Scientist: The target is Rhombotarget lipoprotein, from Pseudomonadota: MSAAVLHALRRLAPALGAALLLAACVPTSRIKPVENLAQVPAGETLLVGRIELDPPLKPGEQKLSERYAEYERLALVILDEEPREMDRLSLGDLKQRINAPFDQHFFVSHPAQPFYIVKSWVVMYAKIEVRSGNSSSPADTTAPLQGLFRVDVHPGDKAVYIGTIRYHRDEFFGTTKVVVRDDYASANAEFQRRFGKSLSLRKSLAVPAPRP

The starting minibinder is: SKKYEKIFLELAGENGILRKAALIIGNILDDNPDPEAAEKAAKLVKELLKKAGLPDDVANRVAAQILLGYEEGKTPEEIIKKVIEAAQHILKQQ

Folding the sequences together gives this model.
Amino acid sequence: MSAAVLHALRRLAPALGAALLLAACVPTSRIKPVENLAQVPAGETLLVGRIELDPPLKPGEQKLSERYAEYERLALVILDEEPREMDRLSLGDLKQRINAPFDQHFFVSHPAQPFYIVKSWVVMYAKIEVRSGNSSSPADTTAPLQGLFRVDVHPGDKAVYIGTIRYHRDEFFGTTKVVVRDDYASANAEFQRRFGKSLSLRKSLAVPAPRP
Amino acid sequence: SKKYEKIFLELAGENGILRKAALIIGNILDDNPDPEAAEKAAKLVKELLKKAGLPDDVANRVAAQILLGYEEGKTPEEIIKKVIEAAQHILKQQ
Repeated sequence: MSAAVLHALRRLAPALGAALLLAACVPTSRIKPVENLAQVPAGETLLVGRIELDPPLKPGEQKLSERYAEYERLALVILDEEPREMDRLSLGDLKQRINAPFDQHFFVSHPAQPFYIVKSWVVMYAKIEVRSGNSSSPADTTAPLQGLFRVDVHPGDKAVYIGTIRYHRDEFFGTTKVVVRDDYASANAEFQRRFGKSLSLRKSLAVPAPRP
Repeated sequence: SKKYEKIFLELAGENGILRKAALIIGNILDDNPDPEAAEKAAKLVKELLKKAGLPDDVANRVAAQILLGYEEGKTPEEIIKKVIEAAQHILKQQ
């Protein structure tokens, strides 16, 4: 192996490291939609659930989401290993989110361990621009859905149904009531249509957790 | 503009922050009501409320009434009324 080849390799290593660091700095969700059970990594489980609003999105909210964002009729469900108060949606929180379209079940992978839903958010106005340093934050484009829940997940779980979480809102977007509804039969039927009948969802409904 | 001053006095009373919010909304949306104007009004009202000490989510909920009202075809007067009602409702719950 010539010295020129070794020198070339040394010059490429920092650039490769910088590229990997830049990719790691992009705020992508670590909670991935699943189309195929082979996509679920070892040590993870498939989570199945649904988010509902009552009343449904107002016509104005639907128009706002269509005008300003690619997010159509979507809740951002924020997960954490620990219960916590969450006053605003940060870029760090986006890494631990489920993108939950209303009116359908989501199917996502997640580590097979207990977790919390610390808060959810309706995407209402996606084009908020913070002109300081030419950056923007999704936290200023959303309305909160209040509720802290624990979901019990066991190591080795293959697929878990966490329930339909139905948020009731007042006229001014305040969460007035949250109900976890058991739509297991519907969710399991859809799961088996998509992934085969050899496996059934394990029911583990989200339960309200004490505020920390 | 003085044409919204009466609405302010009837709805907001002596609350200077809500009076300022009403003037921002009226001045911006009465002159040239389009999506950009609605965004500008919402941004300025949100900044006003945050500077006044309201939490981010509260300021967002109040300012969102401007964008929602615009998209629903409400008049500037109806939007001002809704913003003041939202702020008063939320503050009573604090």

Where does it sit?

Colleague: Mainly its helices 4 and 5 lie against the target's D170 to F173 loop, M124, P144 and the stretch from G60 to Y68. All structures and binding changes here are computed, with nothing measured in the lab.

Scientist: With that design as the reference, the first round is R61->W in binder helix 4. The arginine hydrogen-bonds to the target's F172 backbone and packs on F173. Does predicted binding go down?

Colleague: Yes, it goes down, and no reliable pose emerges. A rigid indole probably cannot reach that backbone as the flexible arginine does.

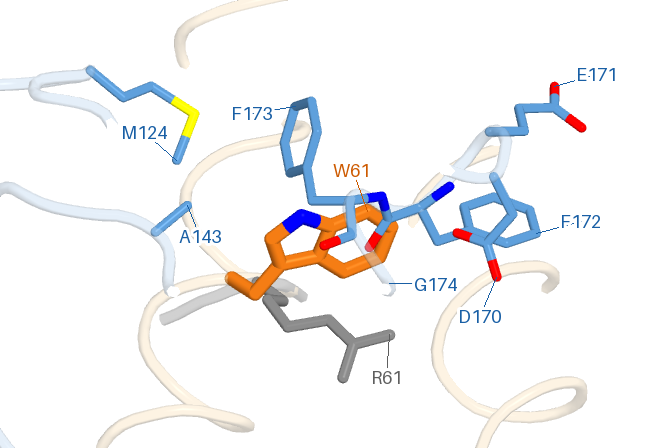
R61->W overlaid on the reference pose near target F172 and F173, with the old side chain gray, the new one orange and target residues blue. Here and below, any dashes link polar atoms that lie close in one sampled model; some don't hold up in repeat predictions, and the text doesn't count them.

Scientist: What is the expected affinity change for R61->T, replacing the same arginine with something small and polar?

Colleague: A decrease, again with an uncertain pose. Threonine can donate a hydrogen bond, but is presumably too short to make this one.

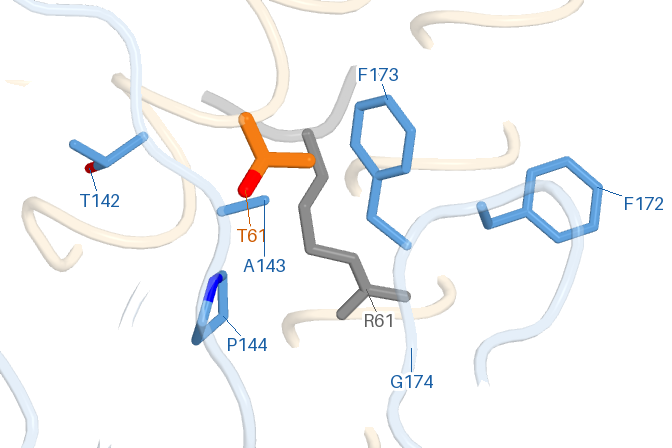
R61->T near target P144, F172 and F173.

Scientist: Binder L68, also in helix 4, rests on target G60, E61 and F173. Is L68->H a predicted improvement or a regression?

Colleague: A regression, with no dependable placement. A polar imidazole likely suits the spot beside F173 less well than a hydrophobic leucine.

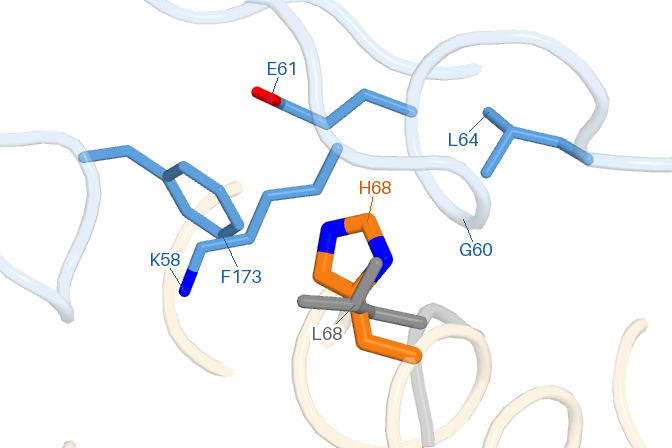
L68->H near target G60, E61 and F173.

Scientist: Back to the arginine that holds the target's F172 backbone. Does modelled binding fall with R61->F?

Colleague: Yes, and the pose is unresolved. Phenylalanine might pack against target F173, but its side chain donates no hydrogen bond. All these substitutes suggest a need for arginine's reach and polar tip together.

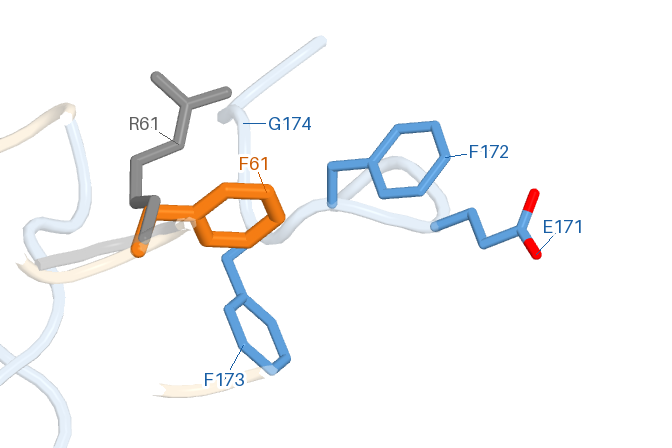
R61->F overlaid on the reference pose near target F172 and F173.

Scientist: Binder E71, in helix 4, touches target K63 and L64 and forms a salt bridge with R67. What change is expected from E71->D?

Colleague: A decrease, without a trustworthy pose. The charge is kept, so the shorter reach or aspartate's poorer fit in helices may be responsible. The starting design remains the reference.

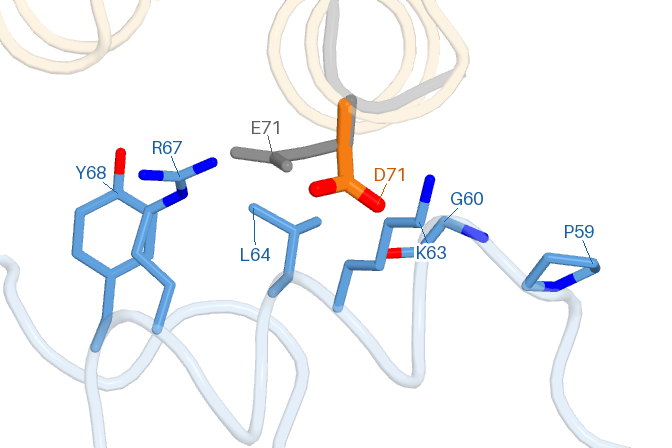
E71->D overlaid on the reference pose near target K63, L64 and R67.

Scientist: In helix 5, binder H89 hydrogen-bonds to target D170 and leans on F172. Is H89->F modelled as a step forward or back?

Colleague: Forward, and it becomes the reference. F89 gives up the hydrogen bond and packs against both residues. Binder R61 gains a salt bridge to D170, though it loses contact with F173. Plausibly the more hydrophobic ring suits F172 while leaving the aspartate to the arginine.

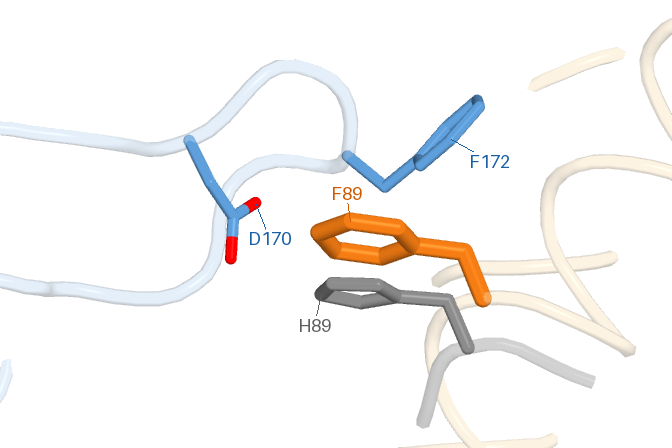
H89->F beside target D170 and F172.

Scientist: The next round pairs E39->K with R61->S. Binder E39, in helix 3, hydrogen-bonds to target Y68, while R61 engages target A143, D170 and the F172 backbone. Does predicted binding drop?

Colleague: Yes, sharply, and no convincing pose remains. Serine cannot replace the salt bridge, which fits the earlier losses at 61, but the charge reversal at 39 could contribute too.

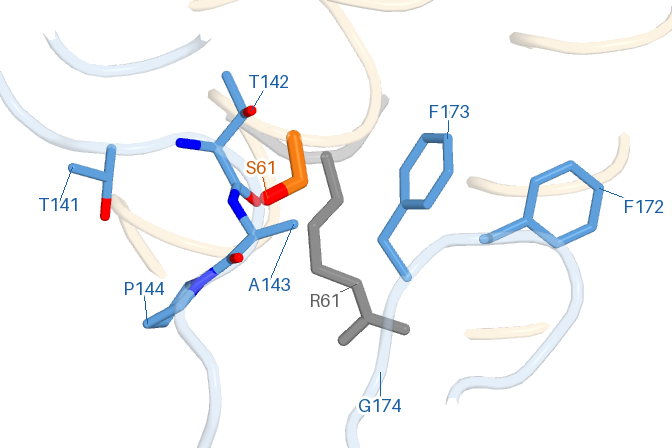
R61->S overlaid on the reference pose near target A143, F172 and F173.

Scientist: What is the expected effect of F89->V, replacing the ring that lies against target D170 and F172?

Colleague: A large decrease, with the placement in doubt. Hydrophobicity alone seems insufficient. Histidine and phenylalanine both offer a flat ring that reaches F172, whereas valine is short and branched.

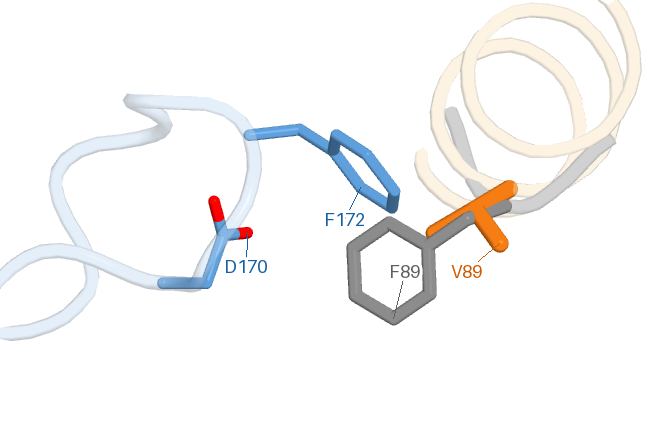
F89->V beside target D170 and F172.

Scientist: Now A37->L in helix 3 and L54->N in a loop, where neither original residue has a lasting target contact. Is the prediction an improvement or a regression?

Colleague: A large improvement, and both replacements enter the reference. N54 hydrogen-bonds to target D87, while L37 has no consistent target partner. The pose shifts, so that binder K2 and E5 hydrogen-bond to the target's G133 backbone. Binder P35 and E71 lose their contacts with target R67, and binder L68 leaves target E61. The new seating may explain the gain, but neither replacement can be credited alone.

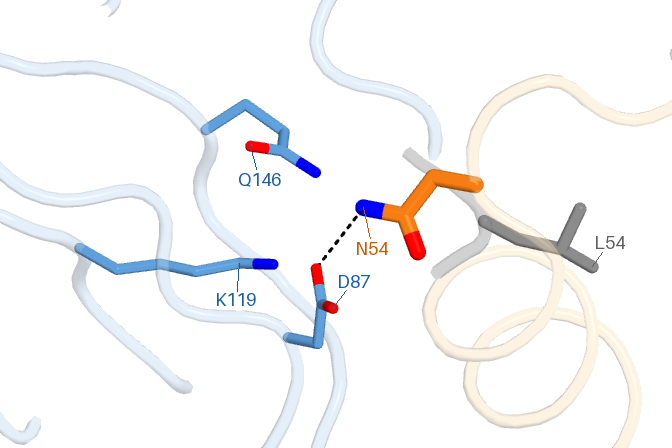
L54->N near target D87, K119 and Q146, with the old binder laid onto the new pose.

Scientist: Binder D57, in helix 4, now has a salt bridge to target K119, a hydrogen bond to Q146 and packing against P144. Does D57->M lower computed binding?

Colleague: No, it stays about level, so the reference keeps D57. Methionine lies against P144 and Q146, and that packing perhaps offsets the lost polar contacts.

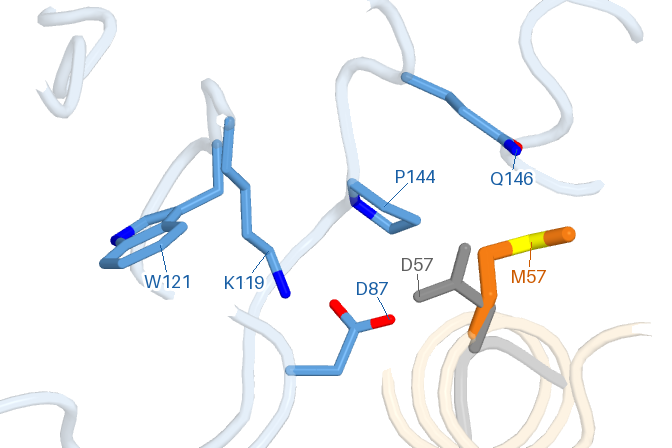
D57->M near target K119, P144 and Q146.

Scientist: Take I17->E, L68->H and K82->F together. Binder I17, in helix 2, touches target R88. L68 meets target K58, G60 and F173, and K82, in helix 5, pairs with target E171. What affinity change is expected?

Colleague: A steep decrease, with no credible pose. L68->H was already unfavorable alone in the starting design, making it a suspect. Removing the salt bridge at 82 or adding charge at 17 may also hurt.

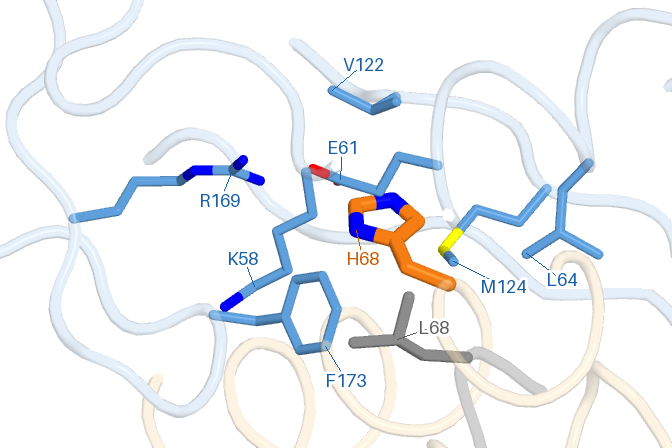
L68->H overlaid on the reference pose near target K58, M124 and F173.

Scientist: Binder E85, in helix 5, packs on target F172 and sits near the like-charged E171. Does E85->K come out ahead or behind in the prediction?

Colleague: Neither, it performs on par and is not kept. K85 only grazes F172, while binder L67 gains contact with target L64. Any relief from charge repulsion may be cancelled by the thinner packing on F172.

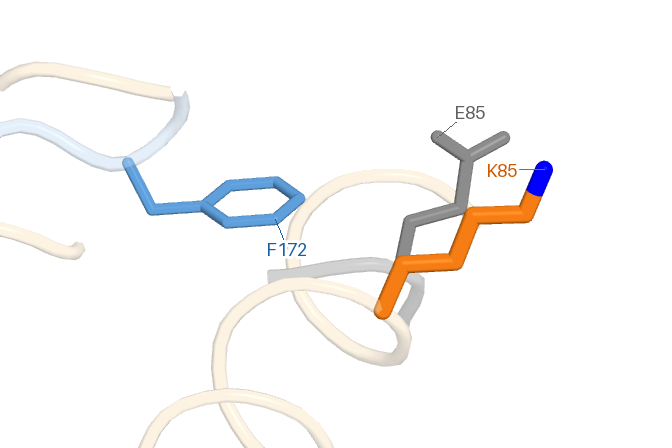
E85->K beside target F172.

Scientist: Consider N15->W, N54->K and R61->F. In the binder's loops, N15 brushes target R88 and N54 hydrogen-bonds to target D87. R61 contacts target D170, P144 and F172 through G174. Does modelled binding weaken?

Colleague: Yes, greatly, and the pose cannot be trusted. Losing the arginine's salt bridge and backbone hydrogen bond is a likely cause, since R61->F also did worse alone. The loop replacements' share is unknown.

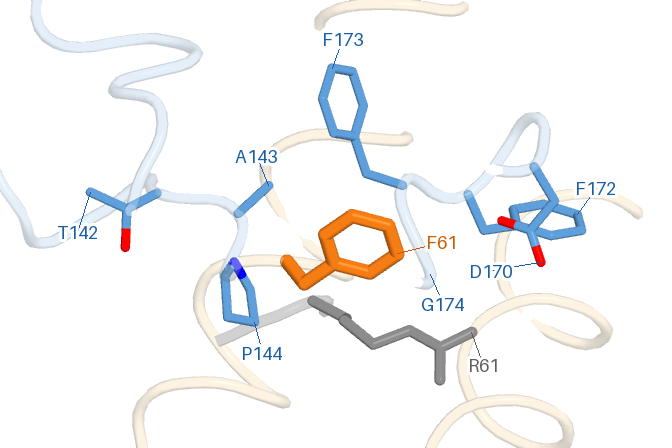
R61->F near target P144, D170, F172 and F173.

Scientist: What change is expected from N32->A and G53->K in loops, plus Q88->K in helix 5? None of those binder residues touches the target consistently.

Colleague: An increase, and all three join the reference. The new side chains make no lasting target contacts either. Binder N27 now packs on target V130 as binder I24 leaves it, and binder I17 loses target R88. These contacts do not really explain the gain.

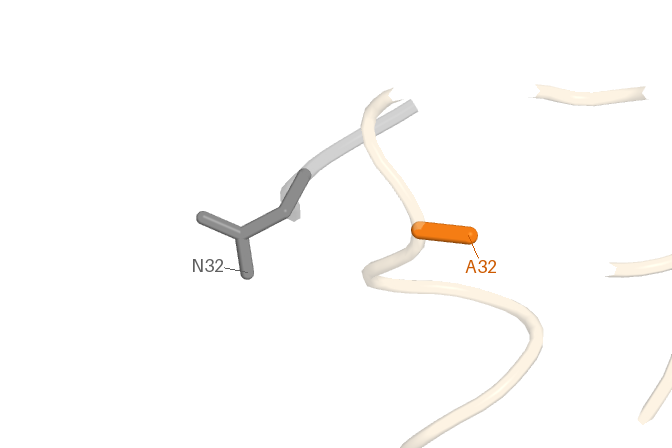
N32->A, with no target residue close enough to be drawn.

Scientist: In helix 4, binder N60 hydrogen-bonds to target T141 and binder Y70 rests on target I128. Is N60->D with Y70->W a predicted improvement or a regression?

Colleague: Neither, so the reference stands. D60 bonds to target T142 instead, W70 covers both I128 and V130, and binder N27 gains a backbone hydrogen bond to target R131. The pair seems to exchange one workable arrangement for another.

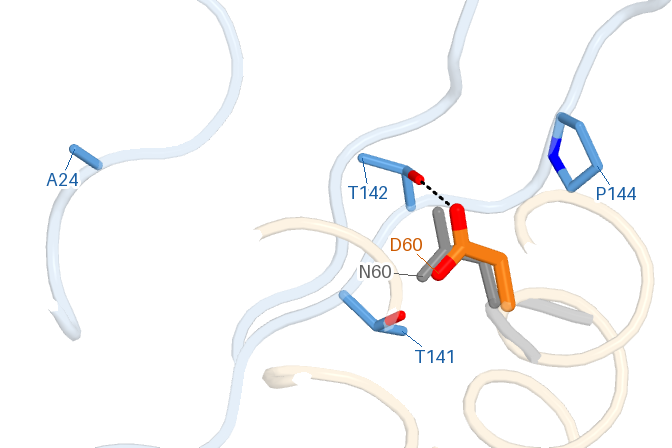
N60->D near target T141 and T142.

Scientist: In helix 2, binder K20 packs against target D140 and forms a salt bridge with it. Binder N27 touches target V130 and R131, hydrogen-bonding to the latter's backbone. Does K20->R with N27->Y reduce predicted binding?

Colleague: No, it holds about steady, and neither is kept. R20 preserves the bridge, touches target A24 and bonds to the P138 backbone. Y27 packs on target I128 and V130 but gives up R131. Binder L23, I24 and L68 pick up contacts, while binder K2 lets go of target G133 and N134, so gains and losses probably balance.

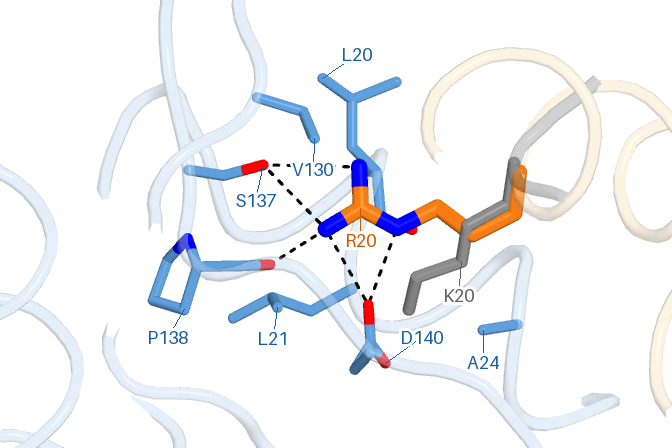
K20->R near target A24, P138 and D140.

Scientist: Which design is best overall?

Colleague: The one carrying N32->A, A37->L, G53->K, L54->N, Q88->K and H89->F. Its predicted binding is far better than the start's, and its interface is confidently modelled: SKKYEKIFLELAGENGILRKAALIIGNILDDAPDPELAEKAAKLVKELLKKAKNPDDVANRVAAQILLGYEEGKTPEEIIKKVIEAAKFILKQQ

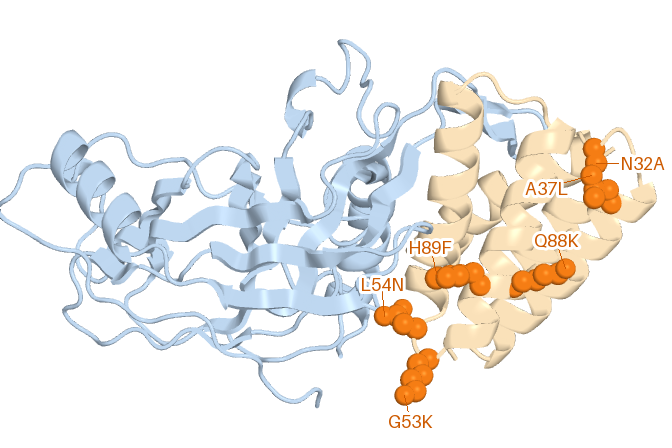
The final complex, with the target pale blue, the binder pale orange and side chains that differ from the start as orange spheres.

Scientist: So what does this target want from a binder?

Colleague: The predictions favor a firm hold on its D170 to F173 loop. That means arginine at binder position 61, reaching D170 and the F172 backbone, phenylalanine at 89 against F172, and leucine at 68 beside F173. Binder A64, Q65 and A86 pack around the same target rings.

Further along, binder L67 covers target M124 and A126, an aromatic at 70 meets target I128, and a positive side chain at 20 pairs with target D140. Binder K2, E5, N27 and D31 hold the target's R131 to N134 segment. Positions 57 and 85 tolerate quite different chemistry, and replacements away from the interface can accompany real changes in the prediction.

The predictions argue against aromatic or short residues at 61, histidine at 68, valine at 89 and, at least in the starting pose, aspartate at 71.